Student: The target is a peptidase C-terminal archaeal/bacterial domain-containing protein from Pseudomonadota.

Its sequence is: MIKSLTVSMAMLALVAPALAQDGIRIVAVQFARGASSAAMKGSIKGDEAVDYTVRVRAGQTLTVRLTTGNRSGYFNVTAPGADVAIFNGSISGKRFSVTIPSTGTYVVRVYLMRNAARRNDTANYTLNVAIL

The starting nanobody, numbered sequentially along the chain, is: EVQLVESGGGLVQPGGSLRLSCAASDYIFSKSNMGWYRQAPGKGREFVAAILRSGTAFYADSVKGRFTISRDNSKNTVYLQMNSLRAEDTAVYYCAANRLSKHGDTYWGQGTQVTVSS

Computed backbone of the complex, before any changes:
Amino acid sequence: MIKSLTVSMAMLALVAPALAQDGIRIVAVQFARGASSAAMKGSIKGDEAVDYTVRVRAGQTLTVRLTTGNRSGYFNVTAPGADVAIFNGSISGKRFSVTIPSTGTYVVRVYLMRNAARRNDTANYTLNVAIL
Amino acid sequence: EVQLVESGGGLVQPGGSLRLSCAASDYIFSKSNMGWYRQAPGKGREFVAAILRSGTAFYADSVKGRFTISRDNSKNTVYLQMNSLRAEDTAVYYCAANRLSKHGDTYWGQGTQVTVSS
């Protein structure tokens, strides 16, 4: 089936409600029919974090971008079964693009850095996730 | 106590190769995914490669096929083999130990300069 990327670029992300785990809200990334990307808006305050889960097959490229007006808002990427992140956005900025070597569920965590979290700052953001 | 020490940087012609090394303390090496980041003048640090304790490696698209990350557990050392170097690879390369944290904690080395002459 030929996918239409034009529709998914606009704002057609479907984000299902997810159950919270350990005080971190979990959201499964879902792509609109025929789309290979999704844009998800959200807001976090203080110590809040949101985990976006996305299934990726080996050989696909996972691309993640974060846009926010709060300079202390970042994301990390964690591989399936790993205890630690493979990408730390607080250092590398707001774009990740990697061809995935192992099929599984990857976790993109959106959060505020420690000092901003302590100040109870708010970050409004858009997270763009693409599988190509 | 975290100690990461990079070495192996230098000046190389386009198309050339370099091998970077990063020595880590036993504590950090045994408990961390290890990685390489780089920072070009006037730019932020960007992700280059990461390797899990299992040996599974991840690469930025810009270096895939040219760079190889590996680890030697007996020496607590991570390597970055850089082949087919280009001018845009010029940067300070930093070794990193990424730890799971709600707030993104990462331990860094001091960096090693790689210059690809044009």
């Amino acid at each position: 089936m030929i996918k239409s990327l034009t529709v998914s670029m606009a704002m057609l992300a479907l984000v299902a409600p997810a159950l919270a785990q350990d005080g971190i809200r979990i959201v499964a990334v879902q792509f609109a029919r025929g789309a290979s990307s999704a844009a998800m808006k959200g807001s976090i305050k203080g110590d809040e974090a949101v985990d976006y889960t996305v299934r990726v097959r080996a050989g696909q490229t996972l691309t993640v971008r974060l846009t926010t007006g709060n300079r202390s808002g970042y994301f990390n990427v964690t591989a399936p079964g790993a205890d630690v992140a493979i990408f730390n956005g607080s250092i590398s900025g707001k774009r990740f693009s990697v061809t995935i070597p192992s099929t599984g569920t990857y976790v993109v965590r959106v959060y505020l850095m420690r000092n901003a979290a302590r100040r109870n700052d708010t970050a409004n953001y858009t997270l763009n996730v693409a599988i190509l | 106590e975290v100690q990461l020490v990079e070495s192996g940087g230098g000046l190389v012609q386009p198309g050339g190769s370099l091998r970077l090394s990063c020595a880590a303390s036993d504590y950090i090496f045994s408990k961390s995914n290890m990685g390489w980041y780089r920072q070009a003048p006037g730019k932020g640090r960007e992700f280059v490669a990461a390797i899990l304790r299992s040996g599974t490696a991840f690469y930025a698209d810009s270096v895939k096929g040219r760079f190889t990350i590996s680890r030697d557990n007996s020496k607590n050392t991570v390597y970055l083999q850089m082949n087919s170097l280009r001018a845009e690879d010029t940067a300070v390369y930093y070794c990193a130990a990424n730890r799971l944290s709600k707030h993104g904690d990462t331990y860094w080395g001091q960096g090693t300069q790689v210059t690809v002459s044009s």

Tutor: All structures and outcomes here come from computer predictions, with nothing measured at the bench.

Student: What happens with F58I in the binder's CDR2?

Tutor: F58 rests against the target's A79, I86, V98, P101 and Y106. The mutant ranks lower than the starting design, which stays as the reference. Its placement is too uncertain to read contacts from, but isoleucine may cover this broad hydrophobic patch less well than an aromatic ring.

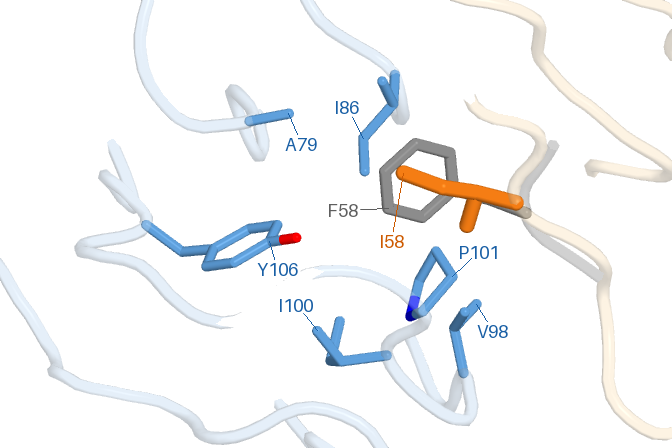
F58I beside target A79, I86, V98, P101 and Y106, with the old side chain gray, the new one orange and target residues blue. These views use one predicted model apiece and draw its polar contacts as dashes; the description keeps to bonds found in a majority of the models.

Student: And L52P+F58L, both in CDR2?

Tutor: L52 only grazes target A79 and I86, part of the patch under F58. Predicted affinity falls, and no reliable binding mode emerges. Proline could distort the loop, or leucine could be a poor substitute for the ring; the two effects cannot be separated.

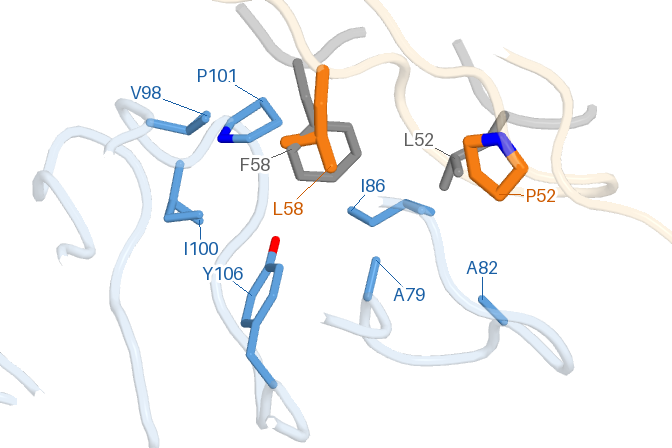
L52P+F58L with target A79, A82, I86, V98, P101 and Y106.

Student: What about L52F+F58T, which moves the ring to position 52?

Tutor: This replaces the same lightly touching leucine and well-packed phenylalanine. The predicted effect is negative, with the new contacts unresolved. Small, polar threonine probably suits the hydrophobic patch poorly, and a ring at 52 does not appear to compensate.

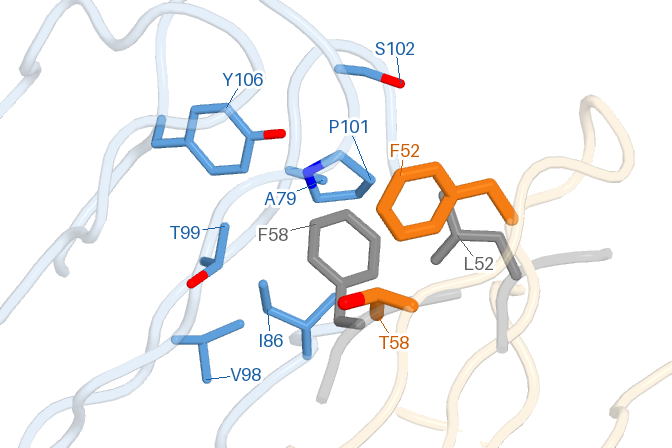
L52F+F58T with target A79, I86, V98, P101 and Y106.

Student: How does N98R in CDR3 fare?

Tutor: The binder's N98 brushes target V84, A85, I86 and N88. Arginine is expected to hurt. The complex is not modelled with confidence, though a long, charged side chain may be hard to accommodate against this mostly nonpolar stretch.

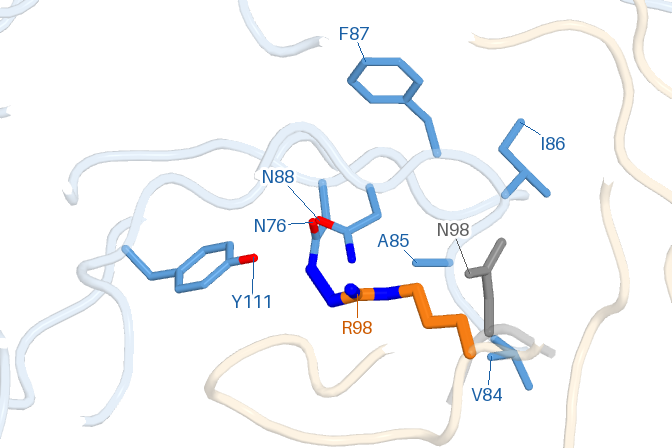
N98R near target V84, A85, I86, F87 and N88.

Student: What does A57K do?

Tutor: A57, in CDR2, makes only glancing contact with target P101. The mutant is inferior by the score, so the starting design remains the reference. There is no dependable placement, and so faint an original contact does not explain the loss.

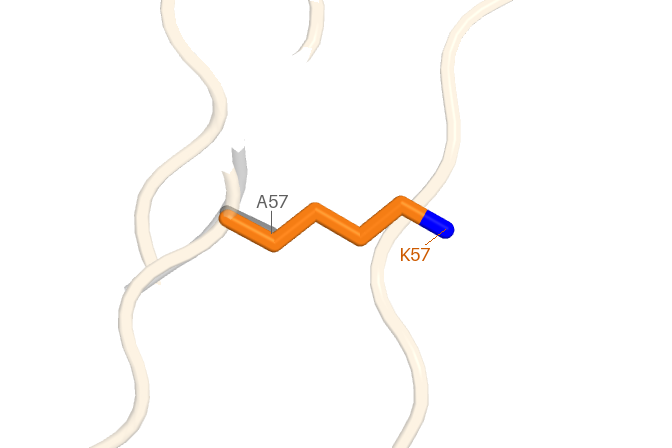
A57K, with no target residue near enough to be drawn.

Student: And L52I by itself?

Tutor: The binder's L52, again, skims target A79 and I86. Predicted affinity rises, and this mutant becomes the reference. I52 now packs against target A82, while binder L100 loses its packing with target D83. Branching closer to the backbone may fit this target loop better while keeping the position hydrophobic.

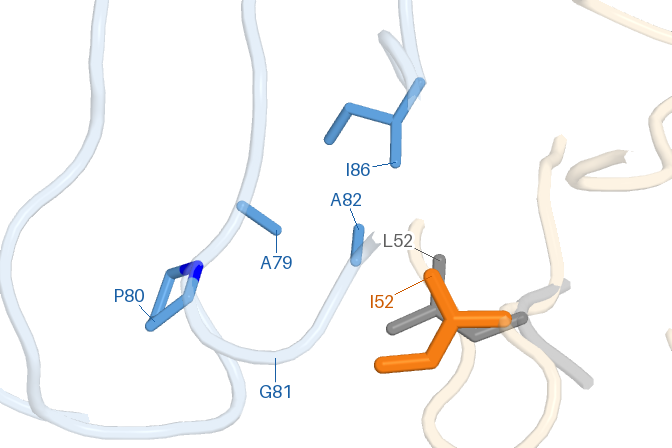
L52I beside target A79, P80, G81, A82 and I86.

Student: With I52 carried forward, what does N98I do?

Tutor: In this reference, the binder's N98 lies loosely along target residues V84 to N88. The mutant ranks lower and is dropped. I98 packs against target A85 and N88, and binder Y37 gains contact with target I91. Those contacts look favorable, so they do not account for the result.

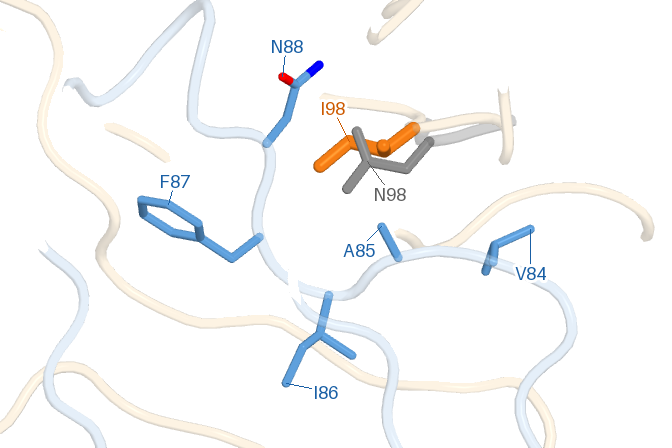
N98I alongside target V84, A85, I86, F87 and N88.

Student: How about N33W+T106L?

Tutor: N33, in CDR1, hydrogen-bonds to the backbone of target V84 and A85 and rests against V84. T106, in CDR3, hydrogen-bonds to target N88. The predicted effect is strongly negative, and the mutant has no trustworthy binding mode. Trading small hydrogen-bonding groups for larger hydrophobic ones likely sacrifices those bonds, though neither change can be blamed alone.

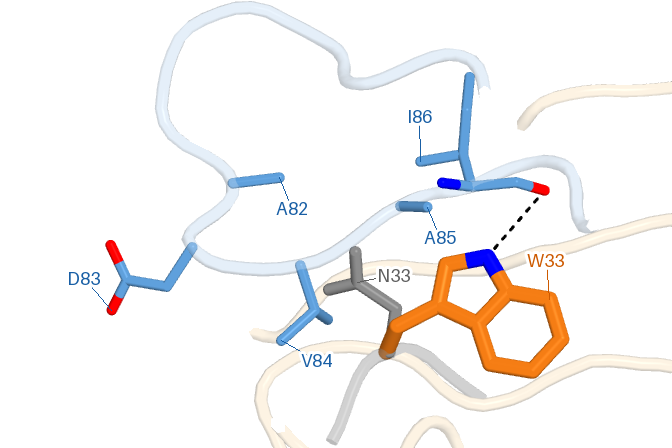
N33W with target A82, D83, V84, A85 and I86.

Student: What comes of A57W+D105K?

Tutor: Binder A57 just reaches target P101, while D105 in CDR3 forms a salt bridge with target R114. Predicted affinity falls sharply. The new geometry is uncertain, but lysine would turn attraction to that arginine into repulsion. The bulky tryptophan may contribute too.

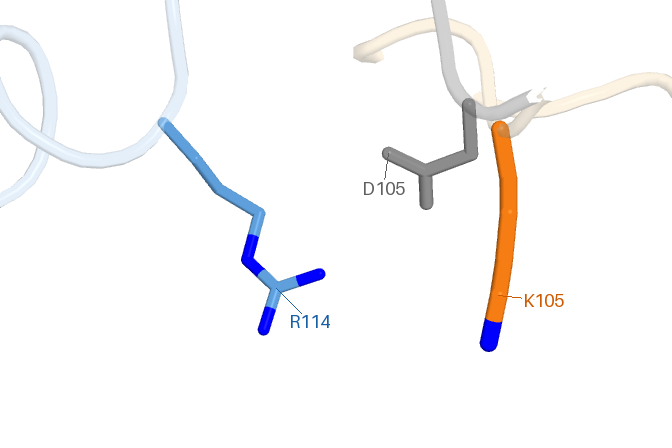
D105K and target R114.

Student: And the single change N33M?

Tutor: This replaces the binder's amide that bonds to the backbone of target V84 and A85. It is expected to hurt, and the model cannot place the mutant reliably. Methionine is flexible but has no equivalent hydrogen-bonding group, which suggests that position 33 needs the polar contacts as well as a suitable size.

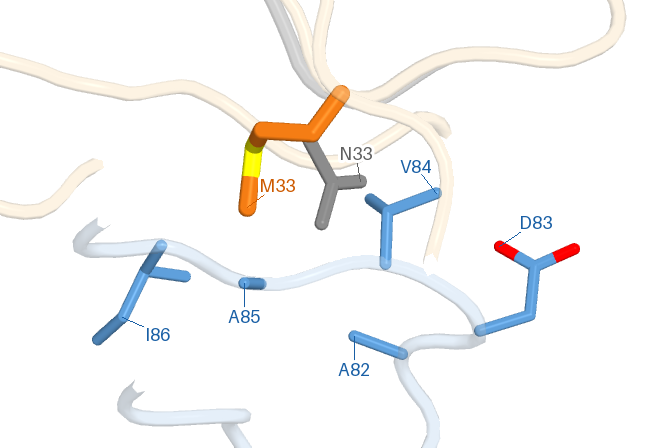
N33M near target A82, D83, V84, A85 and I86.

Student: What about L100Q+G104D in CDR3?

Tutor: L100 leans on target V84, and G104 uses its backbone to hydrogen-bond to target N88. The mutant ranks about level with the reference, which is kept. Q100 only brushes target D83 and V84, and D104 grazes target N88, S90, Y111 and R114. Binder A50, K102 and H103 also lose packing with target I86, I24 and R114, respectively. The contacts leave unclear why these losses are tolerated.

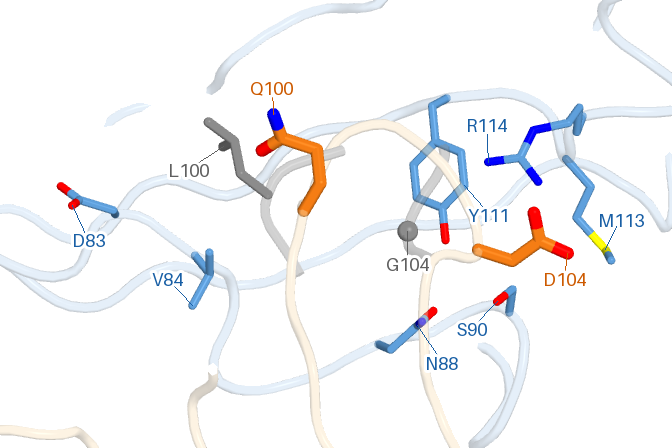
L100Q+G104D with target D83, V84, N88, S90, Y111 and R114.

Student: What does L100K do?

Tutor: It replaces that same binder leucine lying against target V84. The predicted effect is positive, and K100 joins I52 in the reference. The lysine touches target D83 and V84 only lightly, while binder T106 gains packing with target I91. A positive charge near the acidic D83 plausibly helps, although this model shows no salt bridge between them.

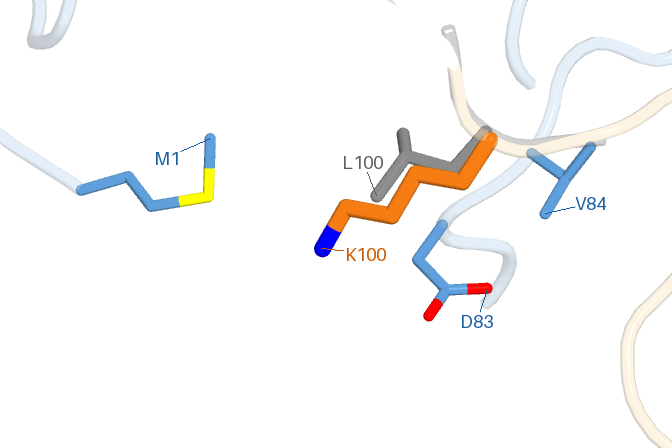
L100K near target D83 and V84.

Student: How does H103Y compare with that reference?

Tutor: H103, in CDR3, hydrogen-bonds to target D47 and the backbone of target L112. Its own backbone bonds to target Y111, and it packs against Y111 and R114. Predicted affinity is essentially unchanged, so histidine stays. Tyrosine packs against target R114 and A117 without those hydrogen bonds, and binder K102 loses its bond to the backbone of target D22. The new packing may offset the lost polar contacts.

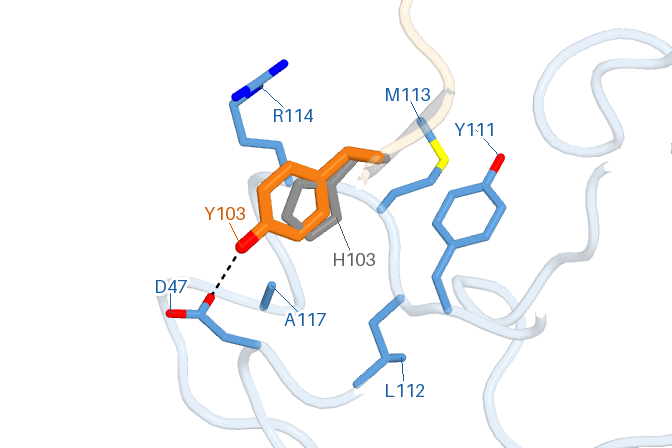
H103Y among target D47, Y111, L112, R114 and A117.

Student: And N98I+H103R?

Tutor: Binder N98 now hydrogen-bonds to the backbone of target A85, and H103 engages target D47, Y111, L112 and R114. The mutant is far superior by the score, and both changes enter the reference.

I98 packs along target V84, A85, I86 and F87. R103 forms a salt bridge with target D47, keeps the bond to the L112 backbone, and bonds through its own backbone to target N76. It still lies against target Y111 and R114, despite the latter's like charge. Elsewhere, binder K100 and D61 gain packing with target D83 and S97, respectively, and the backbone of binder F47 bonds to target S92, while binder K102 loses its bond to target D22.

The salt bridge and broader hydrophobic contact may work together. N98I alone ranks lower in a design without K100, and H103R never appears alone, so the credit belongs to the pair.

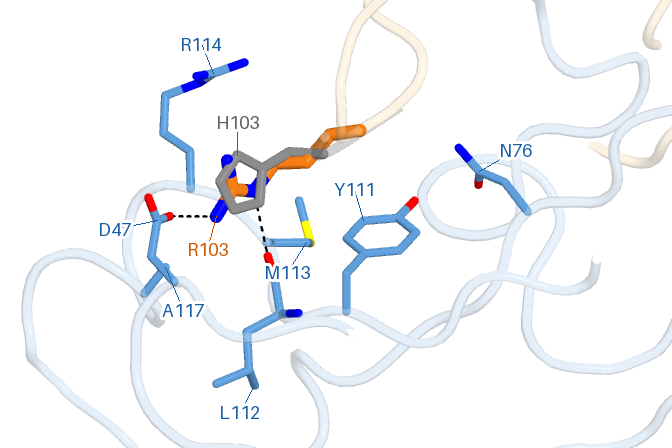
H103R among target D47, N76, Y111, L112 and R114.

Student: What happens with N33Y on that background?

Tutor: The binder's N33 still holds the backbone of target V84 and A85. The mutant ranks far lower and is not kept. Tyrosine packs against target A82 and V84 but makes neither hydrogen bond. Binder K100 gains contact with target V84, while binder A50 loses its packing with target I86. As with methionine, the likely lesson is that bulk cannot replace those backbone bonds.

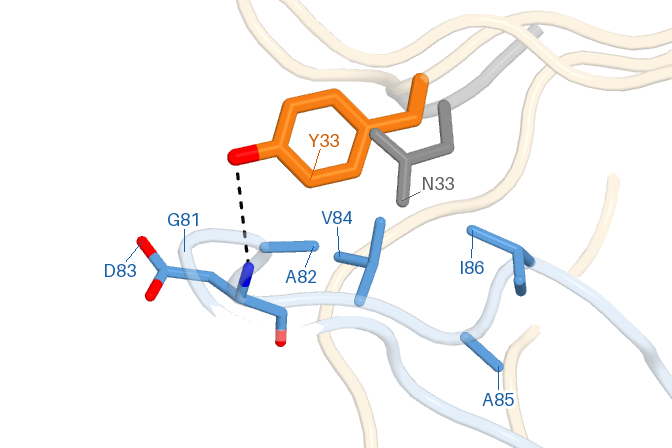
N33Y beside target A82, D83, V84, A85 and I86.

Student: Which design is best overall?

Tutor: The one carrying L52I+N98I+L100K+H103R. It ranks far higher than the start, and its interface is predicted with confidence.

Its sequence is: EVQLVESGGGLVQPGGSLRLSCAASDYIFSKSNMGWYRQAPGKGREFVAAIIRSGTAFYADSVKGRFTISRDNSKNTVYLQMNSLRAEDTAVYYCAAIRKSKRGDTYWGQGTQVTVSS

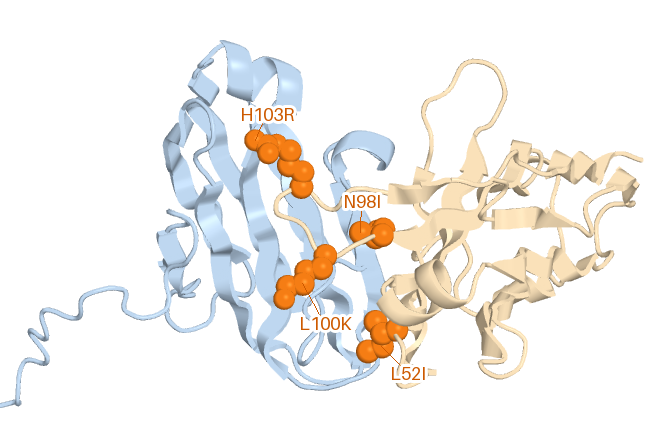
The whole final complex, with the target pale blue, the binder pale orange and side chains that differ from the start as orange spheres.

Student: So what does this target want from a binder?

Tutor: The predictions favor hydrophobic packing supported by specific polar contacts. On the binder, that means an aromatic F58 over the patch around target I86 and V98, isoleucine at 52, and, when paired with R103, I98 along target V84 to F87. Framework residues Y37, R45, F47 and W108 cover target F87, I91 and S92, though no mutant tests them.

They also favor a compact N33 bonding to the target backbone, with G104 and T106 bonding to target N88. Charges are complementary in the final model: binder K100 forms a salt bridge with target D83, R103 with target D47, and D105 with target R114.

The binder changes to avoid, by these predictions, are removing the ring at 58, putting large hydrophobic residues at 33, and adding lysine at 57 or arginine at 98. Reversing the charge at 105 is probably harmful as well, although that evidence comes from a paired change.